Student: The target is the nitrogenase-stabilizing/protective protein NifW from Bradyrhizobium diazoefficiens.

Target sequence: MISSSPATGILDRLGKASSAEEFFSLLGVEYDPKIVNVARLHILKRMGQYLAQEKFAGAAEPEIRTRCKAMLERAYGDFVASSPIDERVFKVLKDAVSDSKKAAAFVPLSELK

Starting antibody Fv: VH: QVQLQESGPGLVKPSETLSLTCTVSGFSLKTSDVHWVRQAPGKGLEWLGVIYSGVFKQYNTPFTSRLTISVDTSKNQFSLKLSSVTAADTAVYYCAREEDFVLDHWGQGTLVTVSS VL: EIVLTQSPDFQSVTPKEKVTITCRASQSILTNLHWYQQKPDQSPKLLIKHASTLQSGIPSRFSGSGSGTDFTLTINSLEAEDAATYYCQQAFDLPLTFGQGTKLEIK

Backbone model:
């Protein structure tokens, strides 16, 4: 086939990301950097689980992008939502990471696989 | 019970495409995260990429233009294609299952030599 | 990209001695650090996950510690079968990376 290069789709661009933050940038999803710093690849793994339930065969690129954005937003939201107890644990982890000190790097078990 | 087995040709000519298959048993490729990792002779381990839950792919940056990973869940197969190979791609190639961000089960590996 | 630097690159050890291997990350990775053992002509085997959790089936003479940037794998009372290369690996951010390895040989 002699054709011009096809347009790079959002799934291809996400697969070439070099950081968790790049996902948020590529999809235009706002985030609290302190949450991403703690939950990083957990968020991406959760997004992957949601994407496994999607069917993209035949879908147009704008629809694929919209679904990817929605799945990242949902995955991120899973780590933002917490009980009052989980919020206290999360705050302690956030403070420890900010200081760049050794920390009890515990995330509530309900937020990890 | 969990098993992974790499297979493919042991010799590939420069500029051609290296193709490998990982056949799995004891777990589902639909819900599991599986990786390709390689090791050049006498060297350390190099992560190549992952497929999350059978659909969502991530590639190590140097390989993004040459590497494709895929899955066929009906055949329990996880595959790798690396195009435009050179001698630097000579390595033992491993597939590995991820559990909770650790690679807890590895295949035996398959040596691929890139040589004229 | 997160660089993991192991020390030492190589160590010749006597059975029953205590052995310590270190891994330093180029930035904080919290406790997202895992240790693997690779014997000659074998695939890697998971030893320690999440900095300090011993994998099922691994002898209790192996232990791990650390958080942030500095991590340690300890072998208390080395056995001859522990001659291998040891790798640390981070899963804090993409791309996943390994340390360069530490080779242990038996005197």
């Amino acid at each position: 086939m002699i054709s011009s290069s096809p347009a790079t789709g959002i799934l291809d661009r996400l697969g070439k990301a070099s950081s968790a933050e790049e996902f948020f940038s590529l999809l235009g999803v706002e985030y609290d950097p302190k949450i991403v710093n703690v939950a990083r690849l957990h968020i991406l793994k959760r997004m992957g689980q949601y994407l496994a339930q999607e069917k993209f065969a035949g879908a147009a690129e704008p629809e694929i992008r919209t679904r990817c954005k929605a799945m990242l937003e949902r995955a991120y939201g899973d780590f933002v939502a917490s009980s009052p107890i989980d919020e206290r644990v999360f705050k302690v982890l956030k403070d420890a990471v900010s200081d760049s000190k050794k920390a009890a790097a515990f995330v509530p078990l309900s937020e990890l696989k | 019970q969990v098993q992974l087995q790499e297979s493919g040709p042991g010799l590939v000519k420069p500029s051609e495409t290296l193709s490998l298959t990982c056949t799995v048993s004891g777990f589902s490729l639909k819900t599991s995260d599986v990786h390709w990792v390689r090791q050049a002779p006498g060297k350390g381990l190099e992560w190549l990429g992952v497929i999350y839950s059978g659909v969502f792919k991530q590639y190590n940056t140097p390989f993004t233009s040459r590497l494709t990973i895929s899955v066929d869940t009906s055949k329990n197969q996880f595959s790798l294609k690396l195009s435009s190979v050179t001698a630097a791609d000579t390595a033992v190639y491993y597939c590995a299952r991820e559990e909770d961000f650790v690679l807890d089960h590895w295949g035996q590996g398959t040596l691929v030599t890139v040589s004229s | 990209e997160i660089v993991l630097t192991q020390s030492p690159d190589f160590q010749s050890v006597t059975p029953k001695e205590k052995v310590t291997i270190t891994c330093r990350a180029s930035q904080s990775i919290l406790t997202n650090l895992h240790w693997y053992q690779q014997k000659p002509d074998q695939s890697p085997k998971l030893l320690i996950k999440h900095a300090s959790t011993l994998q099922s089936g691994i002898p209790s003479r192996f232990s791990g510690s650390g958080s942030g940037t500095d991590f340690t794998l300890t072998i208390n009372s080395l056995e001859a079968e522990d001659a291998a290369t040891y790798y640390c690996q981070q899963a804090f951010d993409l791309p996943l990376t390994f340390g360069q390895g530490t080779k242990l040989e038996i005197k």

Tutor: Every structure and outcome here is a computed prediction, and none has been measured.

Student: Numbering sequentially along each chain, does light F92K make this a better binder?

Tutor: No, it is predicted to be no different. In CDR-L3, light F92 rests against target N37 and R40, and its backbone hydrogen-bonds to R40. Lysine gives up those contacts for a hydrogen bond to the N37 backbone. The trade seems about even, so the starting design stays.

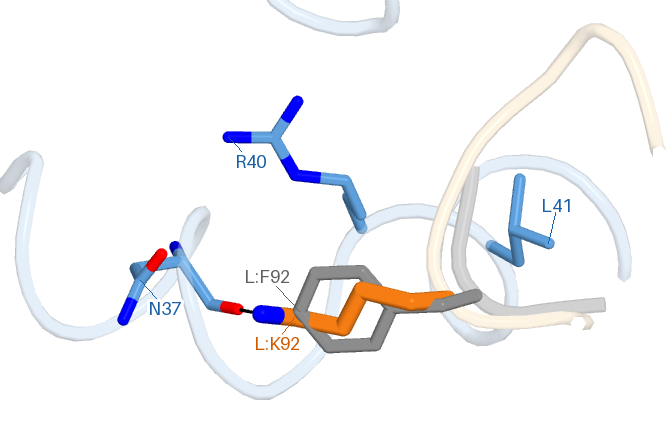
Light F92K beside target N37, R40 and L41, with the old side chain gray, the new one orange and the target residues blue. Each close-up shows one of several predicted models, with close polar atoms joined by dashes; the text goes by what most predictions agree on, which may be fewer bonds.

Student: Relative to the start, is the heavy S53N variant a tighter or a looser binder?

Tutor: Looser, in the model. This CDR-H2 serine only grazes target G48, Q49 and A52. Asparagine packs against G48 and A52 and hydrogen-bonds to the G48 backbone, but the pose shifts. Heavy D33 loses its salt bridge to target K45, and heavy F56 leaves target F23, which probably outweighs the local gain.

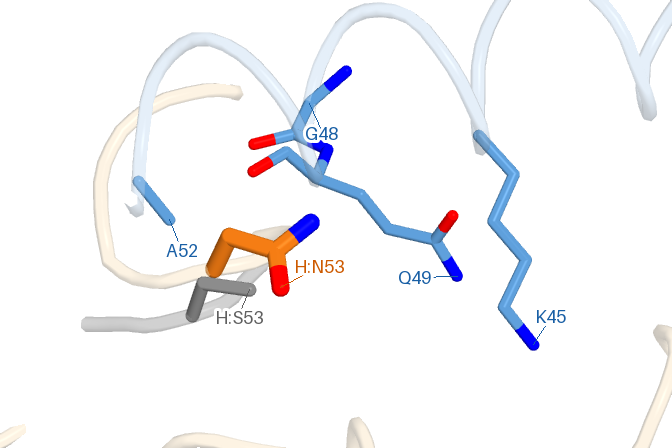
Heavy S53N with target K45, G48, Q49 and A52.

Student: Does light F92Y sacrifice binding strength?

Tutor: No, predicted strength improves. Tyrosine keeps the ring against target N37 and R40, along with the backbone hydrogen bond to R40, and adds a hydrogen bond to the N37 backbone. Its hydroxyl plausibly supplies a polar contact at no cost in packing. This becomes the best design so far.

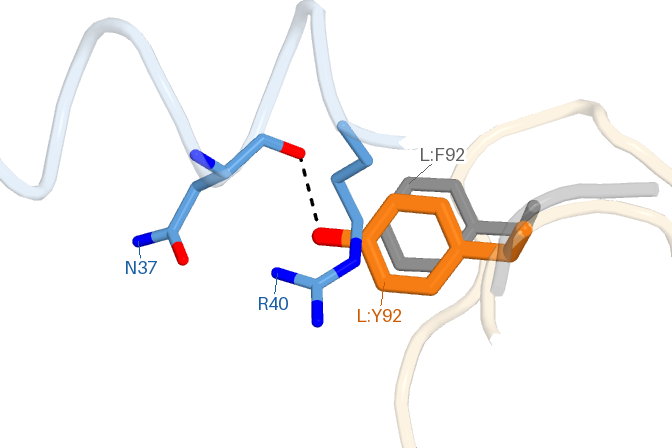
Light F92Y with target N37 and R40.

Student: What happens to binding in the light D93E variant?

Tutor: It is predicted to go down. Light D93 in CDR-L3 forms a salt bridge with target R40, lies against S19 and hydrogen-bonds to the A20 backbone, close to the like-charged E21. Glutamate does all the same things, but light Y92 loses its backbone bond to target R40. The longer side chain may nudge the loop out of place.

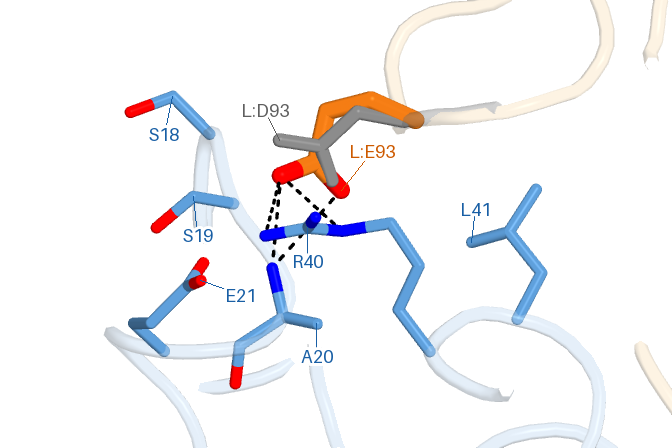
Light D93E near target S19, A20, E21 and R40, with the old binder laid onto the new pose.

Student: With heavy F101Q + light D93I, is binding tightened or loosened?

Tutor: Greatly loosened, by the look of the prediction. Heavy F101 in CDR-H3 normally sits against target L41, H42 and K45, while light D93 pairs with target R40. The variant removes both the ring and the charge. The model cannot place it reliably, so its contacts are unknown and neither mutation can be singled out.

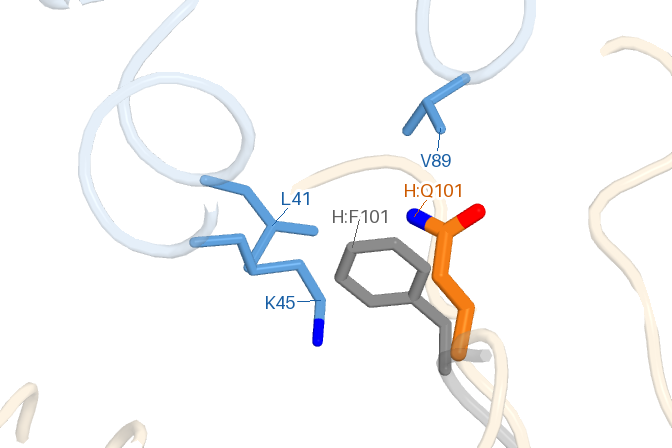
Heavy F101Q near target L41, K45 and V89, with the old binder laid onto the new pose.

Student: Is heavy K57P + light Y92H an upgrade?

Tutor: No, more of a sidegrade in predicted binding. Heavy 57 in CDR-H2 only brushes target G15, as lysine or as proline. Light H92 still packs against target N37 and R40 and hydrogen-bonds to N37, so another polar ring seems able to do a similar job. Neither mutation is kept.

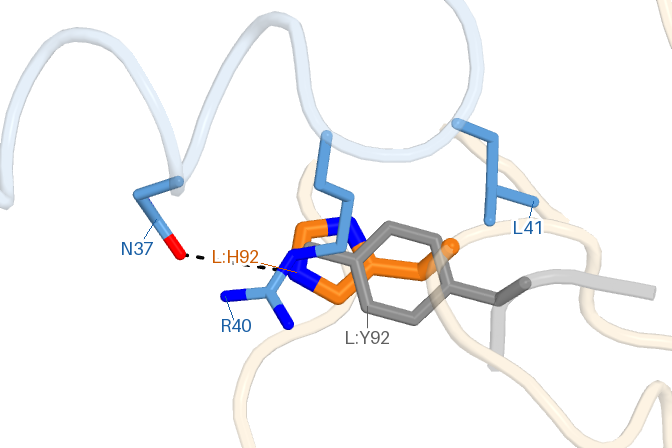
Light Y92H with target N37, R40 and L41.

Student: Does heavy K57P + heavy Q58R make a better binder?

Tutor: No, a worse one is predicted. Heavy Q58 in CDR-H2 hydrogen-bonds to the backbone of target L14 and touches G15 and F23. Arginine bonds to the backbones of L14, G15 and A17, while the proline makes no lasting contact. However, heavy Y59 loses its backbone pairing with target G15, and light Y92 loses its hydrogen bonds. Those losses may explain the drop, though either mutation could cause them.

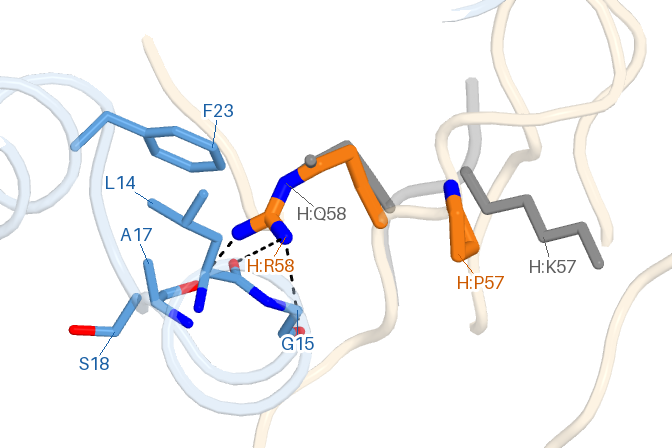
Heavy K57P + heavy Q58R near target L14, G15, A17 and F23, with the old binder laid onto the new pose.

Student: Against the best design so far, is light T31S tighter or looser?

Tutor: Neither; the modelled affinity is about the same. This CDR-L1 threonine hardly reaches target K113, and serine meets target V97 instead. Heavy E99 also gains a salt bridge to target K101, with no evident benefit. The threonine stays.

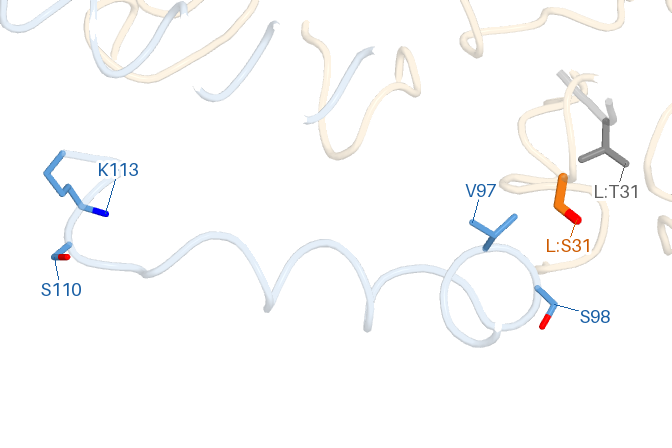
Light T31S with target V97, S98, S110 and K113.

Student: Does heavy F101Y sacrifice binding strength?

Tutor: Yes, predicted strength is sacrificed. Tyrosine hydrogen-bonds to target H42 and reaches L109 and L112, but it leaves L41. Light Y92 also loses its backbone bond to target R40, and light D93 its contact with target S19. The hydroxyl may draw the ring away from a useful nonpolar seat.

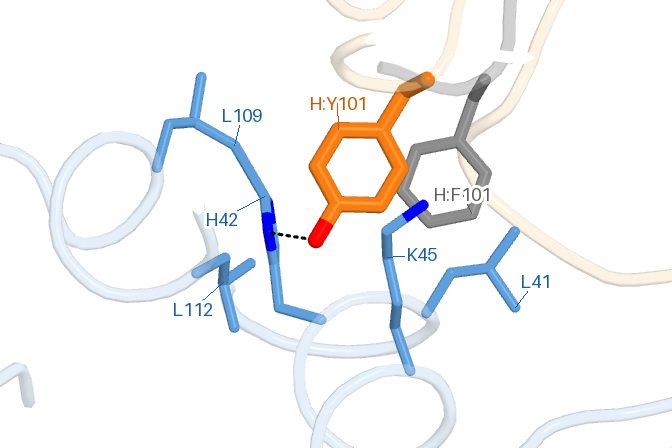
Heavy F101Y with target L41, H42, K45, L109 and L112.

Student: What happens to binding with light Y92D + light D93E?

Tutor: It likely goes down, according to the model. Light D92 gains a salt bridge to target R40 but gives up tyrosine's packing and hydrogen bonds at N37 and R40. Light E93 keeps the contacts aspartate had. Since D93E already does worse alone, the drop cannot be pinned on Y92D.

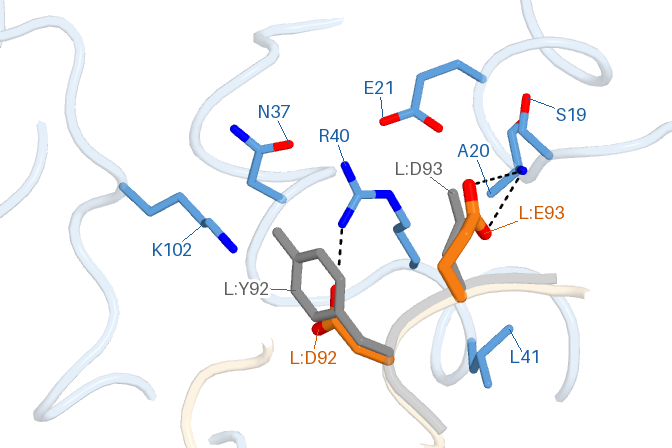
Light Y92D + light D93E with target S19, A20, E21, N37 and R40.

Student: With light T31K, is binding tightened or loosened?

Tutor: Seemingly neither, as predicted binding holds level. A glancing contact with target K113 becomes an equally faint one with S110. Light Y92 loses its backbone bond to target R40 but forms another hydrogen bond to that residue. Light 31 looks too peripheral to matter much, and the lysine is not kept.

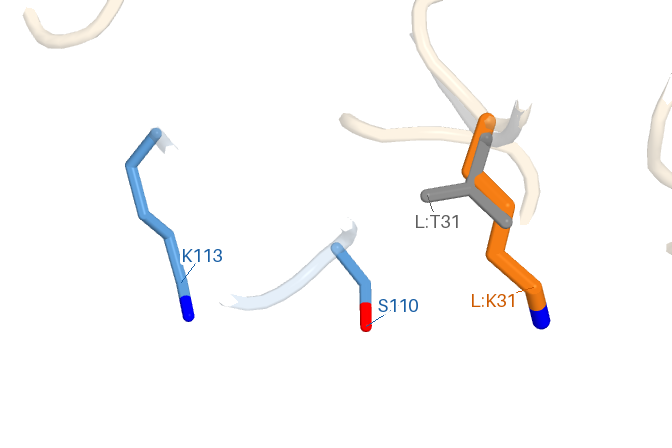
Light T31K with target S110 and K113.

Student: Is heavy S53Y + heavy F101L an upgrade?

Tutor: No, it is computed to be a sidegrade. Heavy Y53 settles against target G48 and Q49, which serine only skims. Heavy L101 covers target L41, H42 and K45 just as phenylalanine does, suggesting that nonpolar character matters more there than aromaticity. One mutation could be offsetting the other, however, and neither is carried forward.

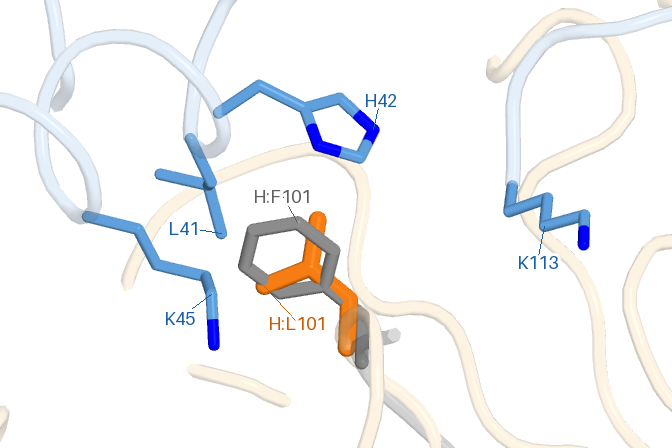
Heavy F101L with target L41, H42, K45 and K113.

Student: Does heavy F56L make this a better binder?

Tutor: Yes, it is predicted to. Heavy F56 in CDR-H2 lies against target L14, F23, G48 and L51. Leucine keeps F23 and G48 and exchanges the others for M47, while heavy Y59 gains packing against target G15. A smaller nonpolar side chain may let the loop sit more comfortably on this hydrophobic patch. Heavy F56L joins light F92Y in the best design so far.

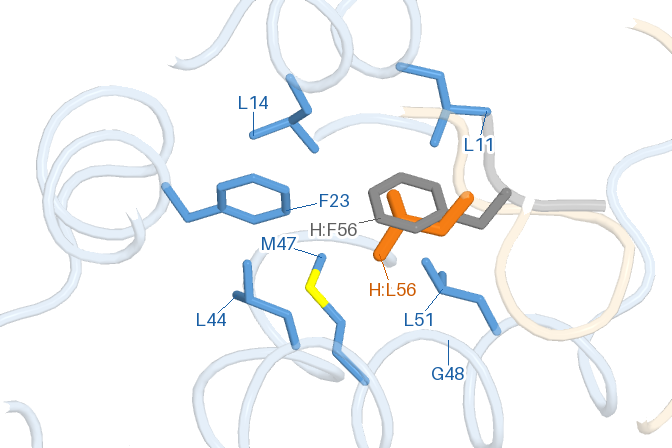
Heavy F56L with target L14, F23, M47, G48 and L51.

Student: Relative to that design, is heavy L56S + light L94I tighter or looser?

Tutor: Looser, the model says. Serine loses the packing against target F23 and M47 and scarcely reaches G48. In CDR-L3, light I94 keeps target S19 but swaps L41 for A17 and F23. Stripping the hydrophobic contact from heavy 56 is a plausible cause, but neither mutation is seen alone.

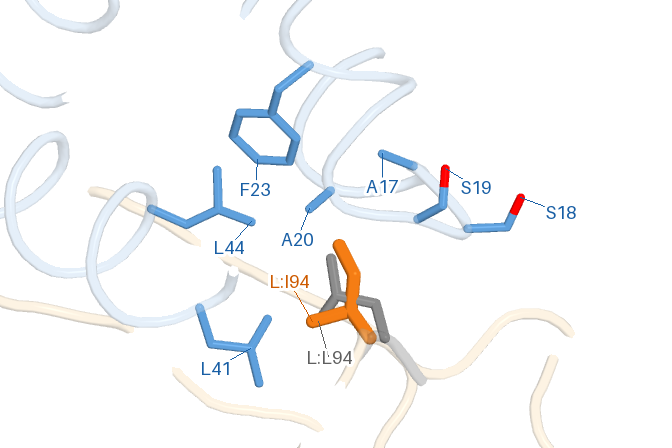
Light L94I with target A17, S19, F23 and L41.

Student: Does heavy Q58F sacrifice binding strength?

Tutor: Yes, strength is expected to fall. The ring packs against target F23 and L44 but cannot make glutamine's hydrogen bond to the L14 backbone. Heavy Y59 loses its backbone pairing with target G15, and heavy D33 its salt bridge to target K45. The rigid bulk may displace its neighbours, and a new salt bridge from heavy K57 to target D12 does not make up for it.

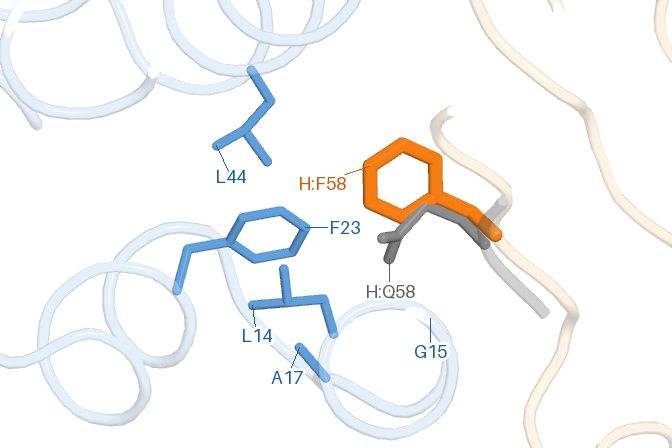
Heavy Q58F with target L14, G15, F23 and L44.

Student: What happens to binding in the light Q55H variant?

Tutor: It likely stays put, going by the prediction. Neither residue at this CDR-L2 position makes a consistent contact with the target, so little change is unsurprising. The glutamine stays.

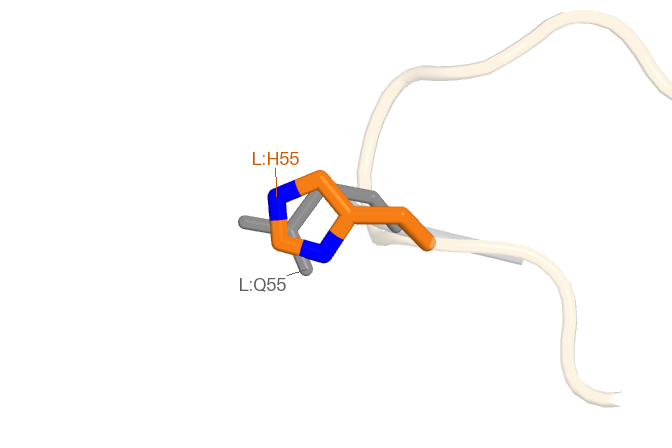
Light Q55H, with no target residue close enough to be drawn.

Student: With light Y92F, is binding tightened or loosened?

Tutor: Seemingly neither, in the model. Phenylalanine loses the hydrogen bond to the backbone of target N37, but packs against N37 and R40 and retains the backbone bond to R40. Tyrosine's earlier advantage does not show in this background, and the contacts do not say why, so the hydroxyl's value is uncertain. The tyrosine is retained.

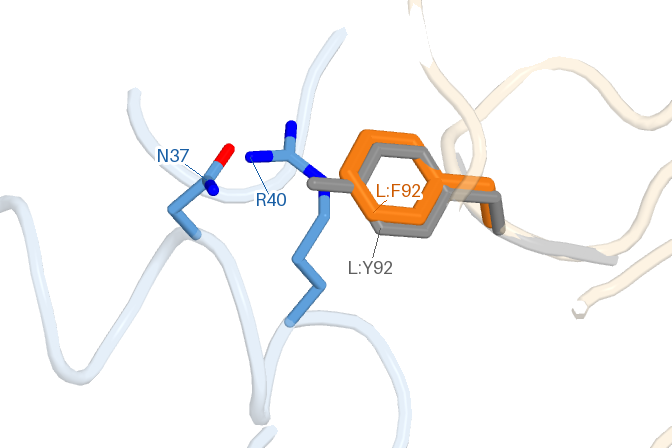
Light Y92F with target N37 and R40.

Student: Is heavy Q58L + light T31S an upgrade?

Tutor: Yes, a predicted upgrade, and both mutations are kept. Heavy L58 stays against target F23 while giving up the L14 hydrogen bond and the G15 contact. The pose shifts, and heavy S53 gains a hydrogen bond to the backbone of target Q49. Light 31 has no stable contact before or after, and T31S alone is neutral in an earlier background, so Q58L is the likelier source, though it is not isolated. Leucine may suit target F23 while leaving heavy Y59 paired with target G15, a bond that the arginine and phenylalanine variants both lose.

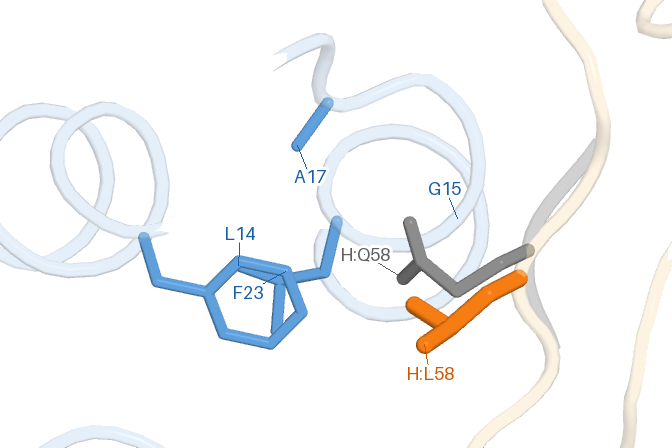
Heavy Q58L with target L14, G15, A17 and F23.

Student: Which design is best overall?

Tutor: The one carrying heavy F56L + heavy Q58L + light T31S + light F92Y. It is predicted to bind far better than the start, and its interface is modelled with confidence.

Final sequence: VH: QVQLQESGPGLVKPSETLSLTCTVSGFSLKTSDVHWVRQAPGKGLEWLGVIYSGVLKLYNTPFTSRLTISVDTSKNQFSLKLSSVTAADTAVYYCAREEDFVLDHWGQGTLVTVSS VL: EIVLTQSPDFQSVTPKEKVTITCRASQSILSNLHWYQQKPDQSPKLLIKHASTLQSGIPSRFSGSGSGTDFTLTINSLEAEDAATYYCQQAYDLPLTFGQGTKLEIK

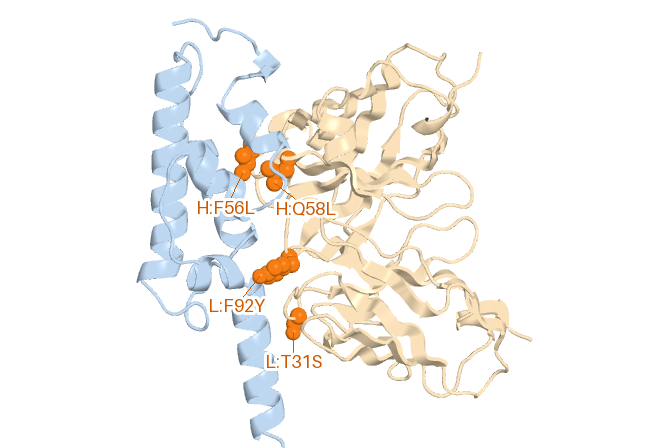
The whole final complex, with the target pale blue, the binder pale orange and the side chains that differ from the start as orange spheres.

Student: So what does this target want from a binder?

Tutor: The predictions favor medium-sized nonpolar side chains around target F23, with leucine at heavy 56 and 58. Designs with phenylalanine at either position do less well, as do the paired variants containing heavy S56 or R58. Heavy 101 seems to need a nonpolar side chain against target L41, H42 and K45: phenylalanine or perhaps leucine, but not tyrosine.

Around that packing, they favor keeping the acidic heavy D33 and E98 paired with target K45, and the backbone of heavy Y59 paired with target G15, although these binder positions are never mutated. At target R40, light 93 does better as aspartate than as glutamate. Light 92 is more forgiving, with tyrosine matching or beating phenylalanine, and light 31 and 55 appear to matter little.

The predictions argue against asparagine at heavy 53, and most strongly against removing the heavy 101 hydrophobe and the light 93 acid together. More broadly, they disfavor new contacts that come at the cost of the heavy D33 salt bridge or the heavy Y59 backbone bond.